The target is SycN, a type III secretion chaperone from Providencia, and the sequence used may cover only one domain. Its site combines a helical face, neighbouring strands and connecting loops, with hydrophobic side chains bordered by charged ones.

Target sequence: MELQTKRWLERFLQLVELPSDGISAKMEFLHPCYRFYIEYINNNIILTVGKKVELVYQENILEKLLTQCIPARTKGTLLRPWVGGGYQMLSCKLNTTSSISHWVYCFKTMQRLLDEAIGLK

Starting minibinder, 83 residues: SSREKFREAARELRRILLRRDRRGRSAAAFDPEDGLTFSFVALPLPGGRAKLFASVYDERTGRAAVIARDFDSRDELAAYLRQ

Here is the predicted structure of the unmutated complex.
């Protein structure tokens, strides 16, 4: 991982209040309500945000998110919904040609979309 | 007509499905020339069943179409995606 990419990740993590000590190619951050992943694969930075979902609601929530994950909501960043391990997931590619503020915007928008689709509890 | 637009979106959706991984993975793509966003998610269900969720959104008109289709097996879903 290039030094510049590591610097960007460190700043991003600080701004979204996640532990920024120990940047690696695969990071997982656990929370009672969320799961966060950052992966560096083939020079791509993949951000994933997940929220726990009860099995009975999984299909309805996925269908709702599929209608709502459009580039306009993230100012041009494509969101990819998926499901894994009892979590509703959203993933996107973060571009180093954008800005750190855009990365933060994507992160917060992904959380908001999950909260609106699933509910706060 | 809105019906004709739906048929066009469904055709595009099927073209995207031809490129899907057989393992029930997800995919999303954006076509900037047409302003279309495509999403696909294969969801495994109990008993070896599967469900395909697919959507197309037209940012120029705000129109969306979502298809949810059940399959008795994951093999049937894979066969459908190969068409």
């Amino acid at each position: 991982m290039e030094l510049q990419t590591k610097r960007w990740l460190e700043r991003f993590l600080q701004l979204v209040e996640l532990p920024s000590d120990g940047i690696s190619a695969k990071m997982e951050f656990l929370h009672p309500c969320y799961r966060f992943y950052i992966e560096y694969i083939n020079n791509n930075i993949i951000l994933t945000v997940g929220k726990k979902v009860e099995l009975v609601y999984q299909e309805n929530i996925l269908e709702k998110l599929l209608t709502q994950c459009i580039p306009a909501r993230t100012k041009g960043t494509l969101l990819r919904p998926w499901v894994g391990g009892g979590y509703q997931m959203l993933s996107c590619k973060l571009n180093t040609t954008s800005s750190i503020s855009h990365w933060v915007y994507c992160f917060k928008t992904m959380q908001r979309l999950l909260d609106e689709a699933i509910g706060l509890k | 007509s809105s019906r004709e637009k739906f048929r066009e979106a469904a055709r595009e959706l099927r073209r995207i499905l031809l490129r899907r991984d057989r393992r029930g993975r997800s995919a999303a793509a954006f076509d900037p020339e047409d302003g279309l966003t495509f999403s696909f998610v294969a969801l495994p269900l109990p008993g070896g069943r599967a469900k395909l969720f697919a959507s197309v959104y037209d940012e120029r008109t705000g129109r969306a179409a979502v298809i949810a289709r059940d399959f008795d097996s994951r093999d049937e879903l894979a066969a459908y995606l190969r068409q």

The binder meets this site with four strands. Strand 1 lies against target Leu78 and Arg80, and strand 2 reaches from target Pro71 to Trp82 and Val83. Strands 3 and 4 cover the target helix bearing Glu59, Leu62, Glu63, Leu66 and Thr67. All structures and effects on binding are computed rather than measured, and may be mistaken. Each round makes one or more substitutions in the best binder so far, called the template, and compares the variant with it.

Round 1 makes Ser39Asn in strand 2, where the serine only grazes target Leu66 and Pro81. The variant ranks higher and becomes the template. Asn39 rests against target Leu66 and hydrogen bonds to the backbone of Leu79, suggesting that the longer side chain spans a gap that serine leaves open.

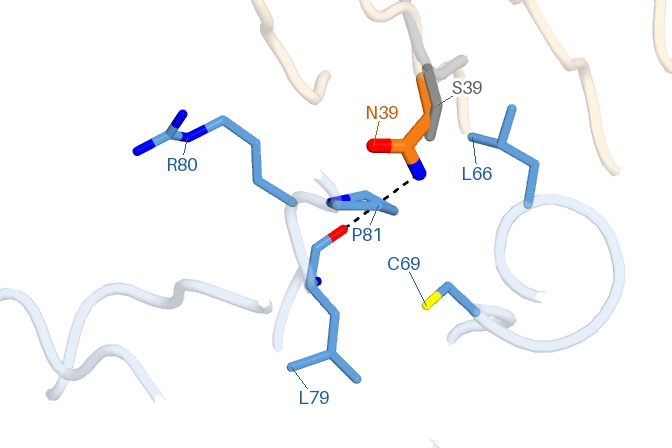
Ser39Asn, with the old side chain gray, the new one orange and target residues, including Leu66, Leu79 and Pro81, blue. Dashes in these pictures mark polar contacts in a single prediction; the text follows the consensus of the predictions, so the two can differ.

Round 2 tests Arg20Gly at a loop position with no stable target contact. The rank is essentially unchanged, and the template stays. Glycine makes no contact either, so despite small shifts elsewhere, this side chain appears dispensable.

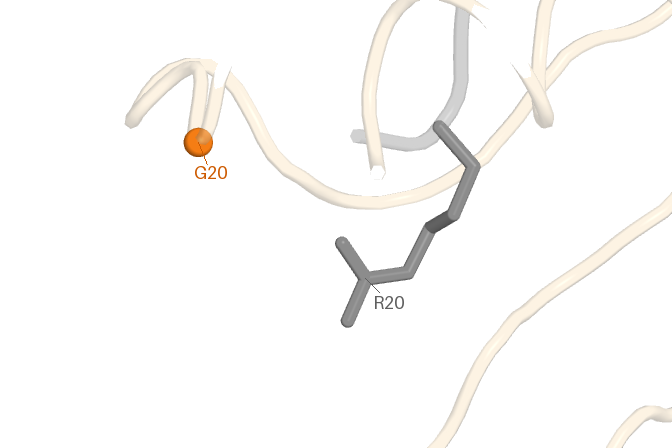
Arg20Gly, with the old binder laid onto the new pose and no target residue close enough to draw.

In round 3, Phe53His+Val66Thr alters strands 3 and 4. The phenylalanine covers target Glu59, Leu62, Glu63 and Leu66, and the valine meets Glu63. The pair ranks lower and is dropped. His53 keeps its predecessor's partners except target Glu59, while Thr66 only skims Thr67. Smaller or more polar groups probably suit this leucine-bearing helix less well, though the two effects cannot be separated.

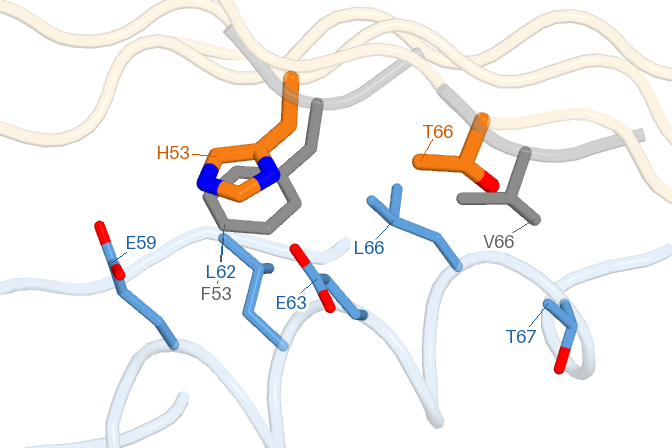
Phe53His+Val66Thr beside target Glu59, Leu62, Glu63, Leu66 and Thr67.

Round 4 introduces Ser26Gln+Leu43Ala. The strand 1 serine touches and hydrogen bonds to target Arg80, and the strand 2 leucine contacts target Val83. This variant ranks far lower and is discarded. It cannot be placed reliably on the target, so its contacts are unknown. Glutamine may crowd a tight position, alanine may remove needed hydrophobic surface, or both.

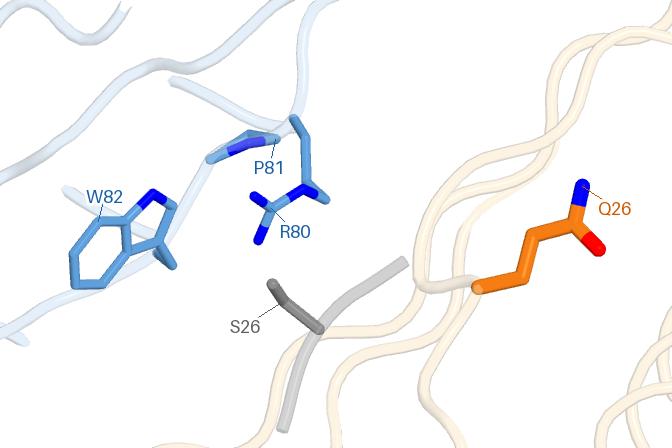
Ser26Gln, with the variant laid onto the earlier pose, near target Arg80, Pro81 and Trp82.

Asn39Ser+Ser73Asp, in round 5, replaces the asparagine contacting target Leu66 and Leu79, along with a loop serine outside the interface. It ranks lower, so Asn39 stays. The restored serine loses the hydrogen bond and most of the packing, and Asp73 has no partner. The reversal of round 1 is the likely cause.

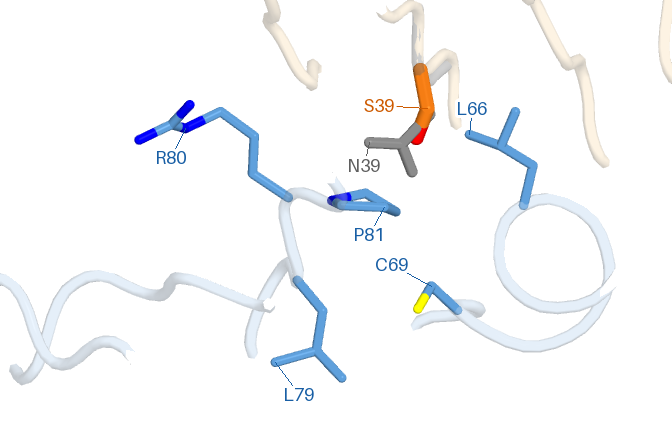
Asn39Ser among target Leu66, Cys69, Leu79, Arg80 and Pro81.

Round 6 makes Phe6Tyr+Arg25Leu. The helix 1 phenylalanine has no target partner, and the loop arginine brushes target Val83. The design ranks higher, and both substitutions are kept. Neither new residue holds a target contact, but binder Ser26 shifts its packing from target Arg80 to Trp82, and binder Ala28 and Lys51 settle against target Leu78 and Glu59, respectively. The benefit seems indirect.

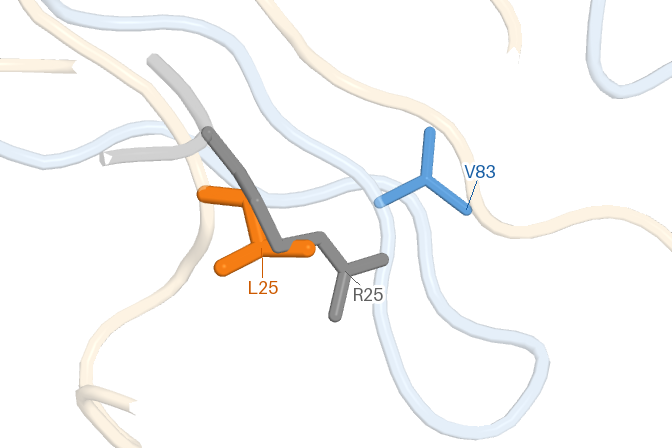
Arg25Leu near target Val83.

Round 7 tries Ala28Tyr in strand 1, where the methyl group sits against target Leu78 and Arg80. The variant ranks far lower and is set aside. Tyrosine keeps both partners, but binder Ser26 loses its packing with target Trp82, and binder Asn39 with target Leu66. Although other contacts form, the ring probably needs more room than exists and displaces the sheet.

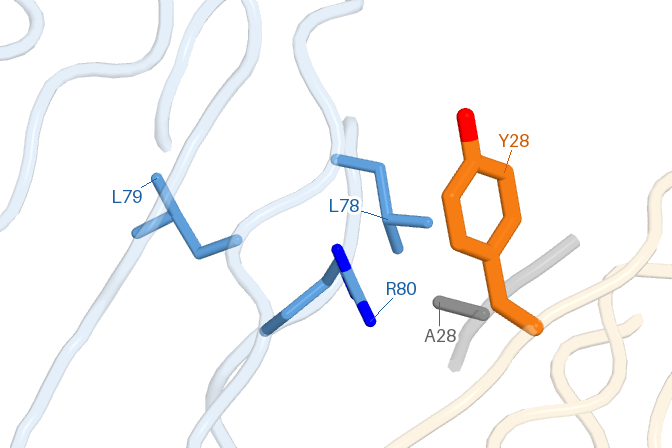
Ala28Tyr beside target Leu78, Leu79 and Arg80.

In round 8, Gly24Phe+Ala29Leu changes a loop glycine and a strand 1 alanine that lightly touch target Trp82 and Leu78, respectively. The result ranks lower and is not kept. Phe24 reaches target Ile46, Trp82 and Ser91, while Leu29 finds no partner. Binder Ser26 and Val41 both lose Trp82, so the new ring may compete with existing packing.

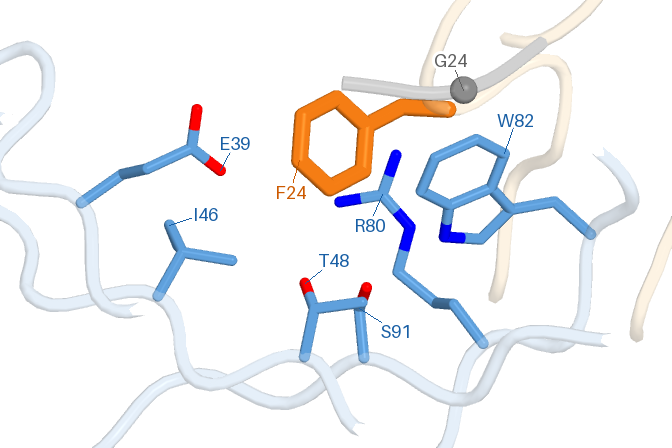
Gly24Phe with target residues including Ile46, Trp82 and Ser91.

Round 9 tests Arg22Trp+Tyr57Glu. The loop arginine grazes target Trp82, and the strand 3 tyrosine lies on target Ile70. Ranking far lower, the pair is dropped. Trp22 has no lasting contact, whereas Glu57 touches target Ile70 and hydrogen bonds to the backbone of Thr67, Gln68 and Cys69. Those bonds may not repay the cost of stripping water from a carboxylate, although the tryptophan could also contribute.

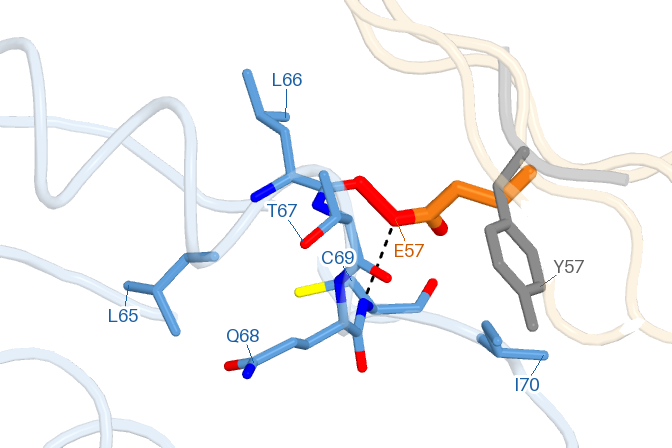
Tyr57Glu beside the target segment from Leu65 to Ile70.

Round 10 brings Val41Ala+Ala64Ile. The strand 2 valine contacts target Leu62 and Trp82, and the strand 4 alanine contacts target Thr67. This design ranks higher and takes over as template. Ala41 retains only Leu62, Ile64 stays on Thr67, and binder Asn39 regains its hydrogen bond to target Leu79. Less bulk at position 41 may let the sheet settle, or isoleucine may cover the threonine better.

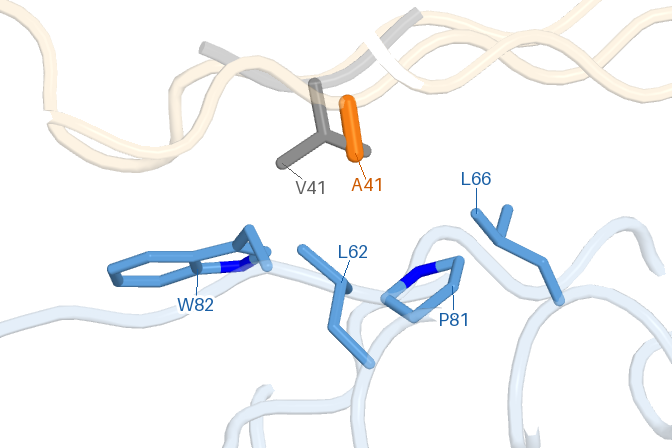
Val41Ala among target Leu62, Leu66, Pro81 and Trp82.

Arg74Leu+Leu77Ile, in round 11, alters two helix 2 residues without steady target contacts. The variant ranks higher, and both are carried forward. The new residues also stay off the target, while binder Ser26 gains packing with target Arg80, and binder Leu43 with target Leu62. A change within the binder's fold is possible, but direct contacts do not explain the gain.

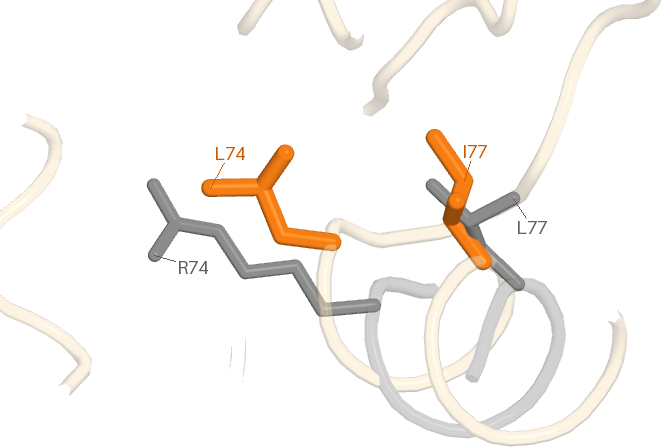
Arg74Leu+Leu77Ile, with no target residue close enough to draw.

Round 12 makes Ala27Glu+Asn39Ile. The strand 1 alanine skims target Arg80, and the asparagine engages target Leu66 and Leu79. The variant ranks about level with the template, which is retained. Glu27 forms a salt bridge with Arg80, but binder Ser26 loses a hydrogen bond to that arginine. Ile39 keeps the Leu66 packing without the bond to Leu79. Gains and losses may cancel.

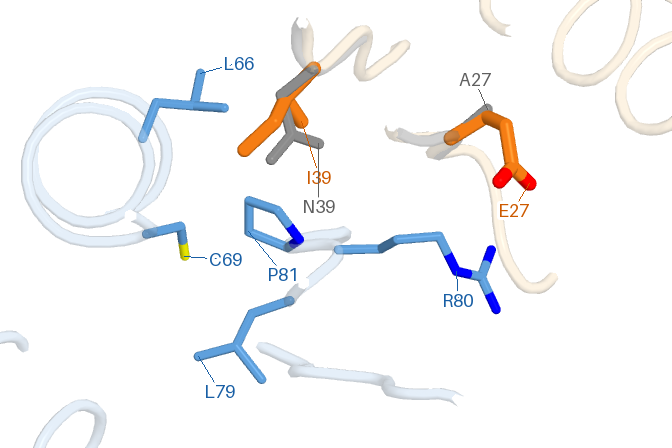
Ala27Glu+Asn39Ile with target residues including Leu66, Leu79 and Arg80.

In round 13, Phe30Leu+Asn39Ser replaces the strand 1 ring on target Leu78 and the asparagine on target Leu66 and Leu79. The rank hardly moves, and neither is adopted. Leu30 still meets Leu78, while Ser39 only brushes Leu66. Since serine fares worse in earlier comparisons, either Leu30 compensates or this template depends less on Asn39.

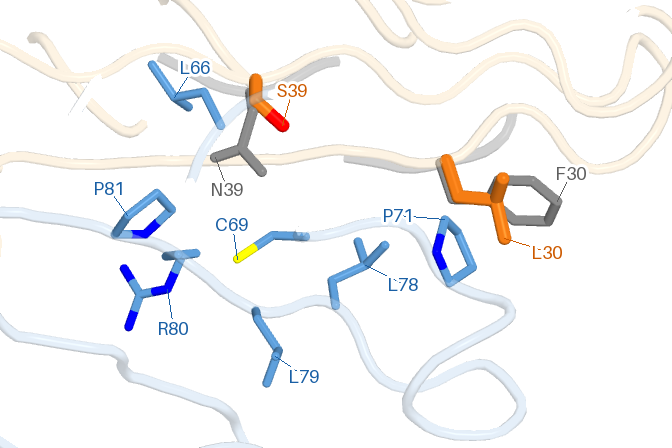
Phe30Leu+Asn39Ser with target residues including Leu66, Leu78 and Leu79.

Round 14 tries Ser26Ala+Tyr57Phe, removing hydroxyls from a serine on target Arg80 and Trp82 and a tyrosine on target Ile70 and Pro71. Variant and template rank alike, so the template stands. Both new residues preserve the packing. The serine's hydrogen bonds to Arg80 disappear, but that arginine gains a salt bridge with binder Glu12 and a backbone hydrogen bond with binder Ala28. Shape seems to matter more than either hydroxyl.

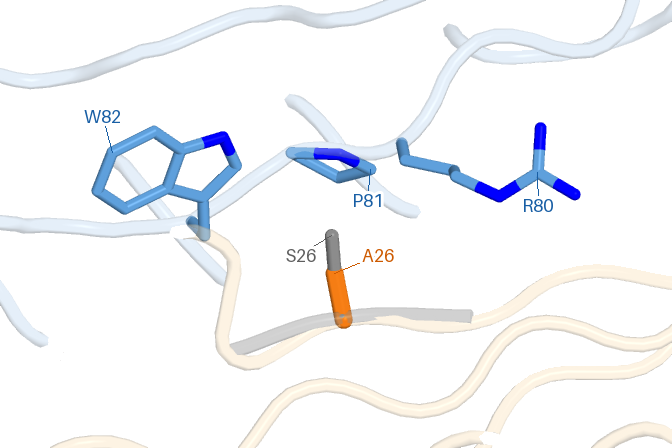
Ser26Ala beside target Arg80, Pro81 and Trp82.

Round 15 introduces Gly24Val+Leu43Thr. The glycine lightly touches target Arg80 and Trp82, while the leucine sits among target Gln58, Glu59, Leu62 and Val83. The pair ranks lower and is discarded. Val24 reaches Trp82, but Thr43 keeps only a marginal contact with Leu62. Losing the leucine's hydrophobic reach is a plausible cause, though the loop may also prefer glycine.

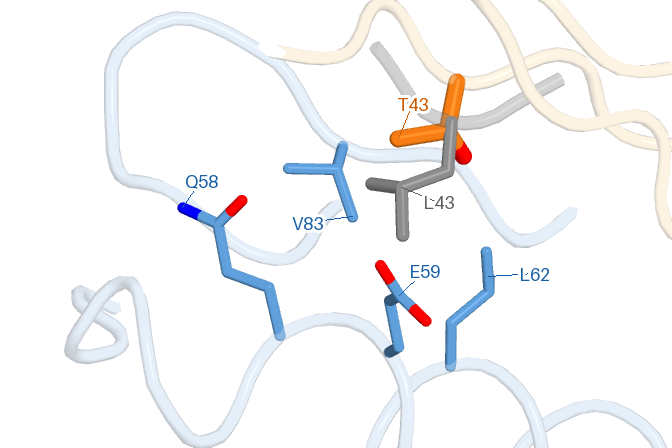
Leu43Thr among target Gln58, Glu59, Leu62 and Val83.

Leu25Ala+Phe30Tyr follows in round 16, changing a loop leucine that grazes target Trp82 and the ring on target Leu78. There is no clear change in rank, and the template is kept. Ala25 and Tyr30 repeat those contacts, suggesting that both positions tolerate some variation.

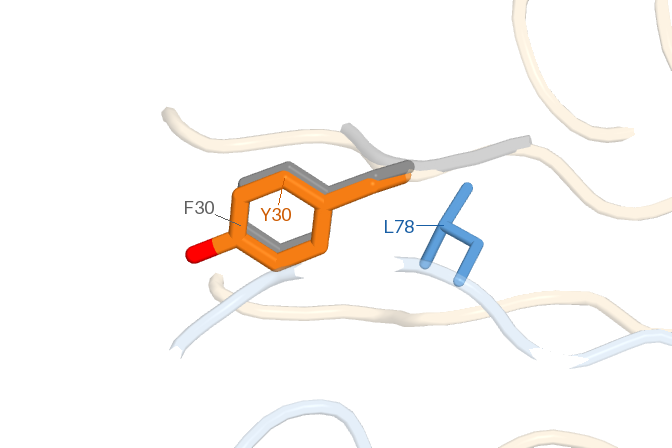
Phe30Tyr next to target Leu78.

Round 17 tests Val66Arg in strand 4, where the valine now rests on target Leu66. Arginine ranks lower, and valine stays. Binder Arg66 forms a salt bridge with target Glu63 and touches Thr67, but leaves the leucine. An ion pair that competes with water is probably worth less here than compact hydrophobic packing.

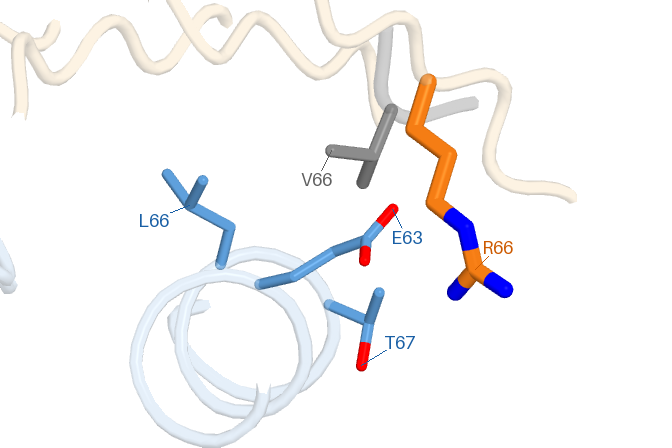
Val66Arg beside target Glu63, Leu66 and Thr67.

In round 18, Leu17Ile+Ser26Gly changes a helix 1 leucine outside the interface and the serine on target Arg80 and Trp82. The design ranks lower and is dropped. Ile17 has no target partner, and Gly26 keeps only the backbone hydrogen bond to Arg80. Given that alanine is tolerated in round 14, lost packing at position 26 is the likelier explanation, perhaps with added strand flexibility.

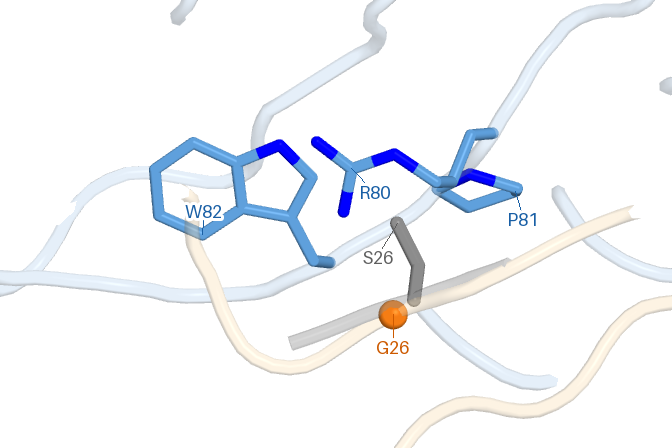
Ser26Gly near target Arg80, Pro81 and Trp82.

Round 19 makes Lys51Tyr+Phe53Gly in strand 3. The lysine forms a salt bridge with target Glu59, and the phenylalanine covers target Leu62, Glu63 and Leu66. The variant ranks far lower, leaving the template in place. Tyr51 contacts Glu59 and Leu62 and hydrogen bonds to Glu63, but the salt bridge is gone and Gly53 scarcely reaches Leu66. Uncovering the leucines probably costs much, though the lost charge pair may share responsibility.

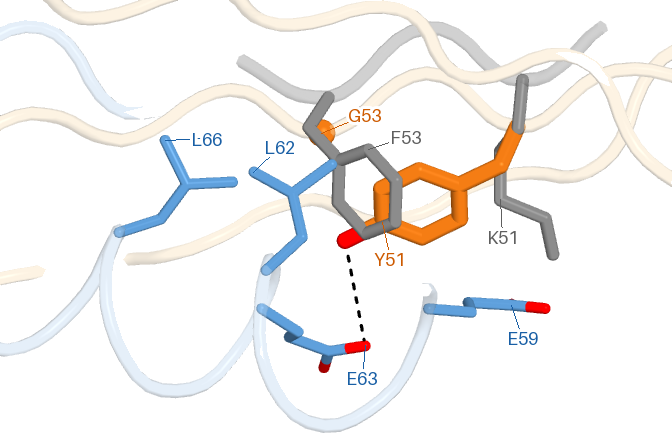
Lys51Tyr+Phe53Gly beside target Glu59, Leu62, Glu63 and Leu66.

The best design overall is the template from round 11, which ranks far higher than the start and has a confidently predicted interface. It carries Phe6Tyr+Arg25Leu+Ser39Asn+Val41Ala+Ala64Ile+Arg74Leu+Leu77Ile.

Final sequence: SSREKYREAARELRRILLRRDRRGLSAAAFDPEDGLTFNFAALPLPGGRAKLFASVYDERTGRIAVIARDFDSLDEIAAYLRQ

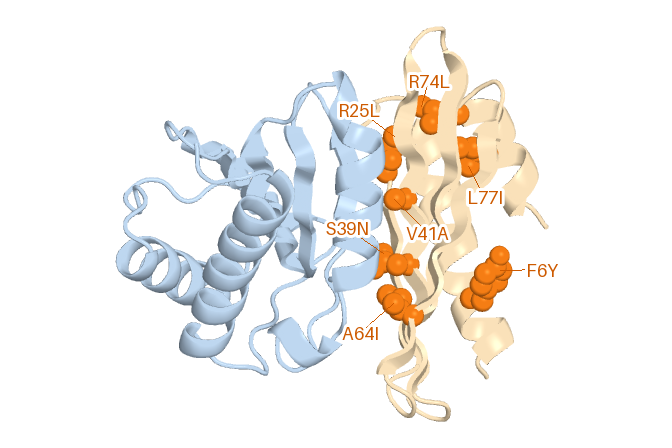
The final complex, with the target pale blue, the binder pale orange and side chains that differ from the start as orange spheres.

Against this target, the predictions favor a sheet that lays hydrophobic side chains over target Leu62 and Leu66. Binder Leu43, Phe53 and Val66 supply that cover, with Lys51 pairing with target Glu59 alongside. Binder Ala41 and Ile64 are favored as a pair. Asparagine at position 39 adds packing and a bond to the target backbone, although its advantage depends on the surrounding sequence. Near target Arg80, small residues are preferred: serine or alanine at binder position 26 and alanine at 28. Position 30 accepts leucine or an aromatic ring against target Leu78, and position 57 suits tyrosine or phenylalanine over target Ile70 and Pro71.

The predictions disfavor a bulky ring at binder position 28 and arginine at 66. With less certainty, because the substitutions come in pairs, they also disfavor glycine or glutamine at 26, larger residues at 24, small or polar residues at 43 and 53, and a carboxylate at 57. A new hydrogen bond or salt bridge is not expected to strengthen binding here when it comes at the cost of well-fitted hydrophobic packing.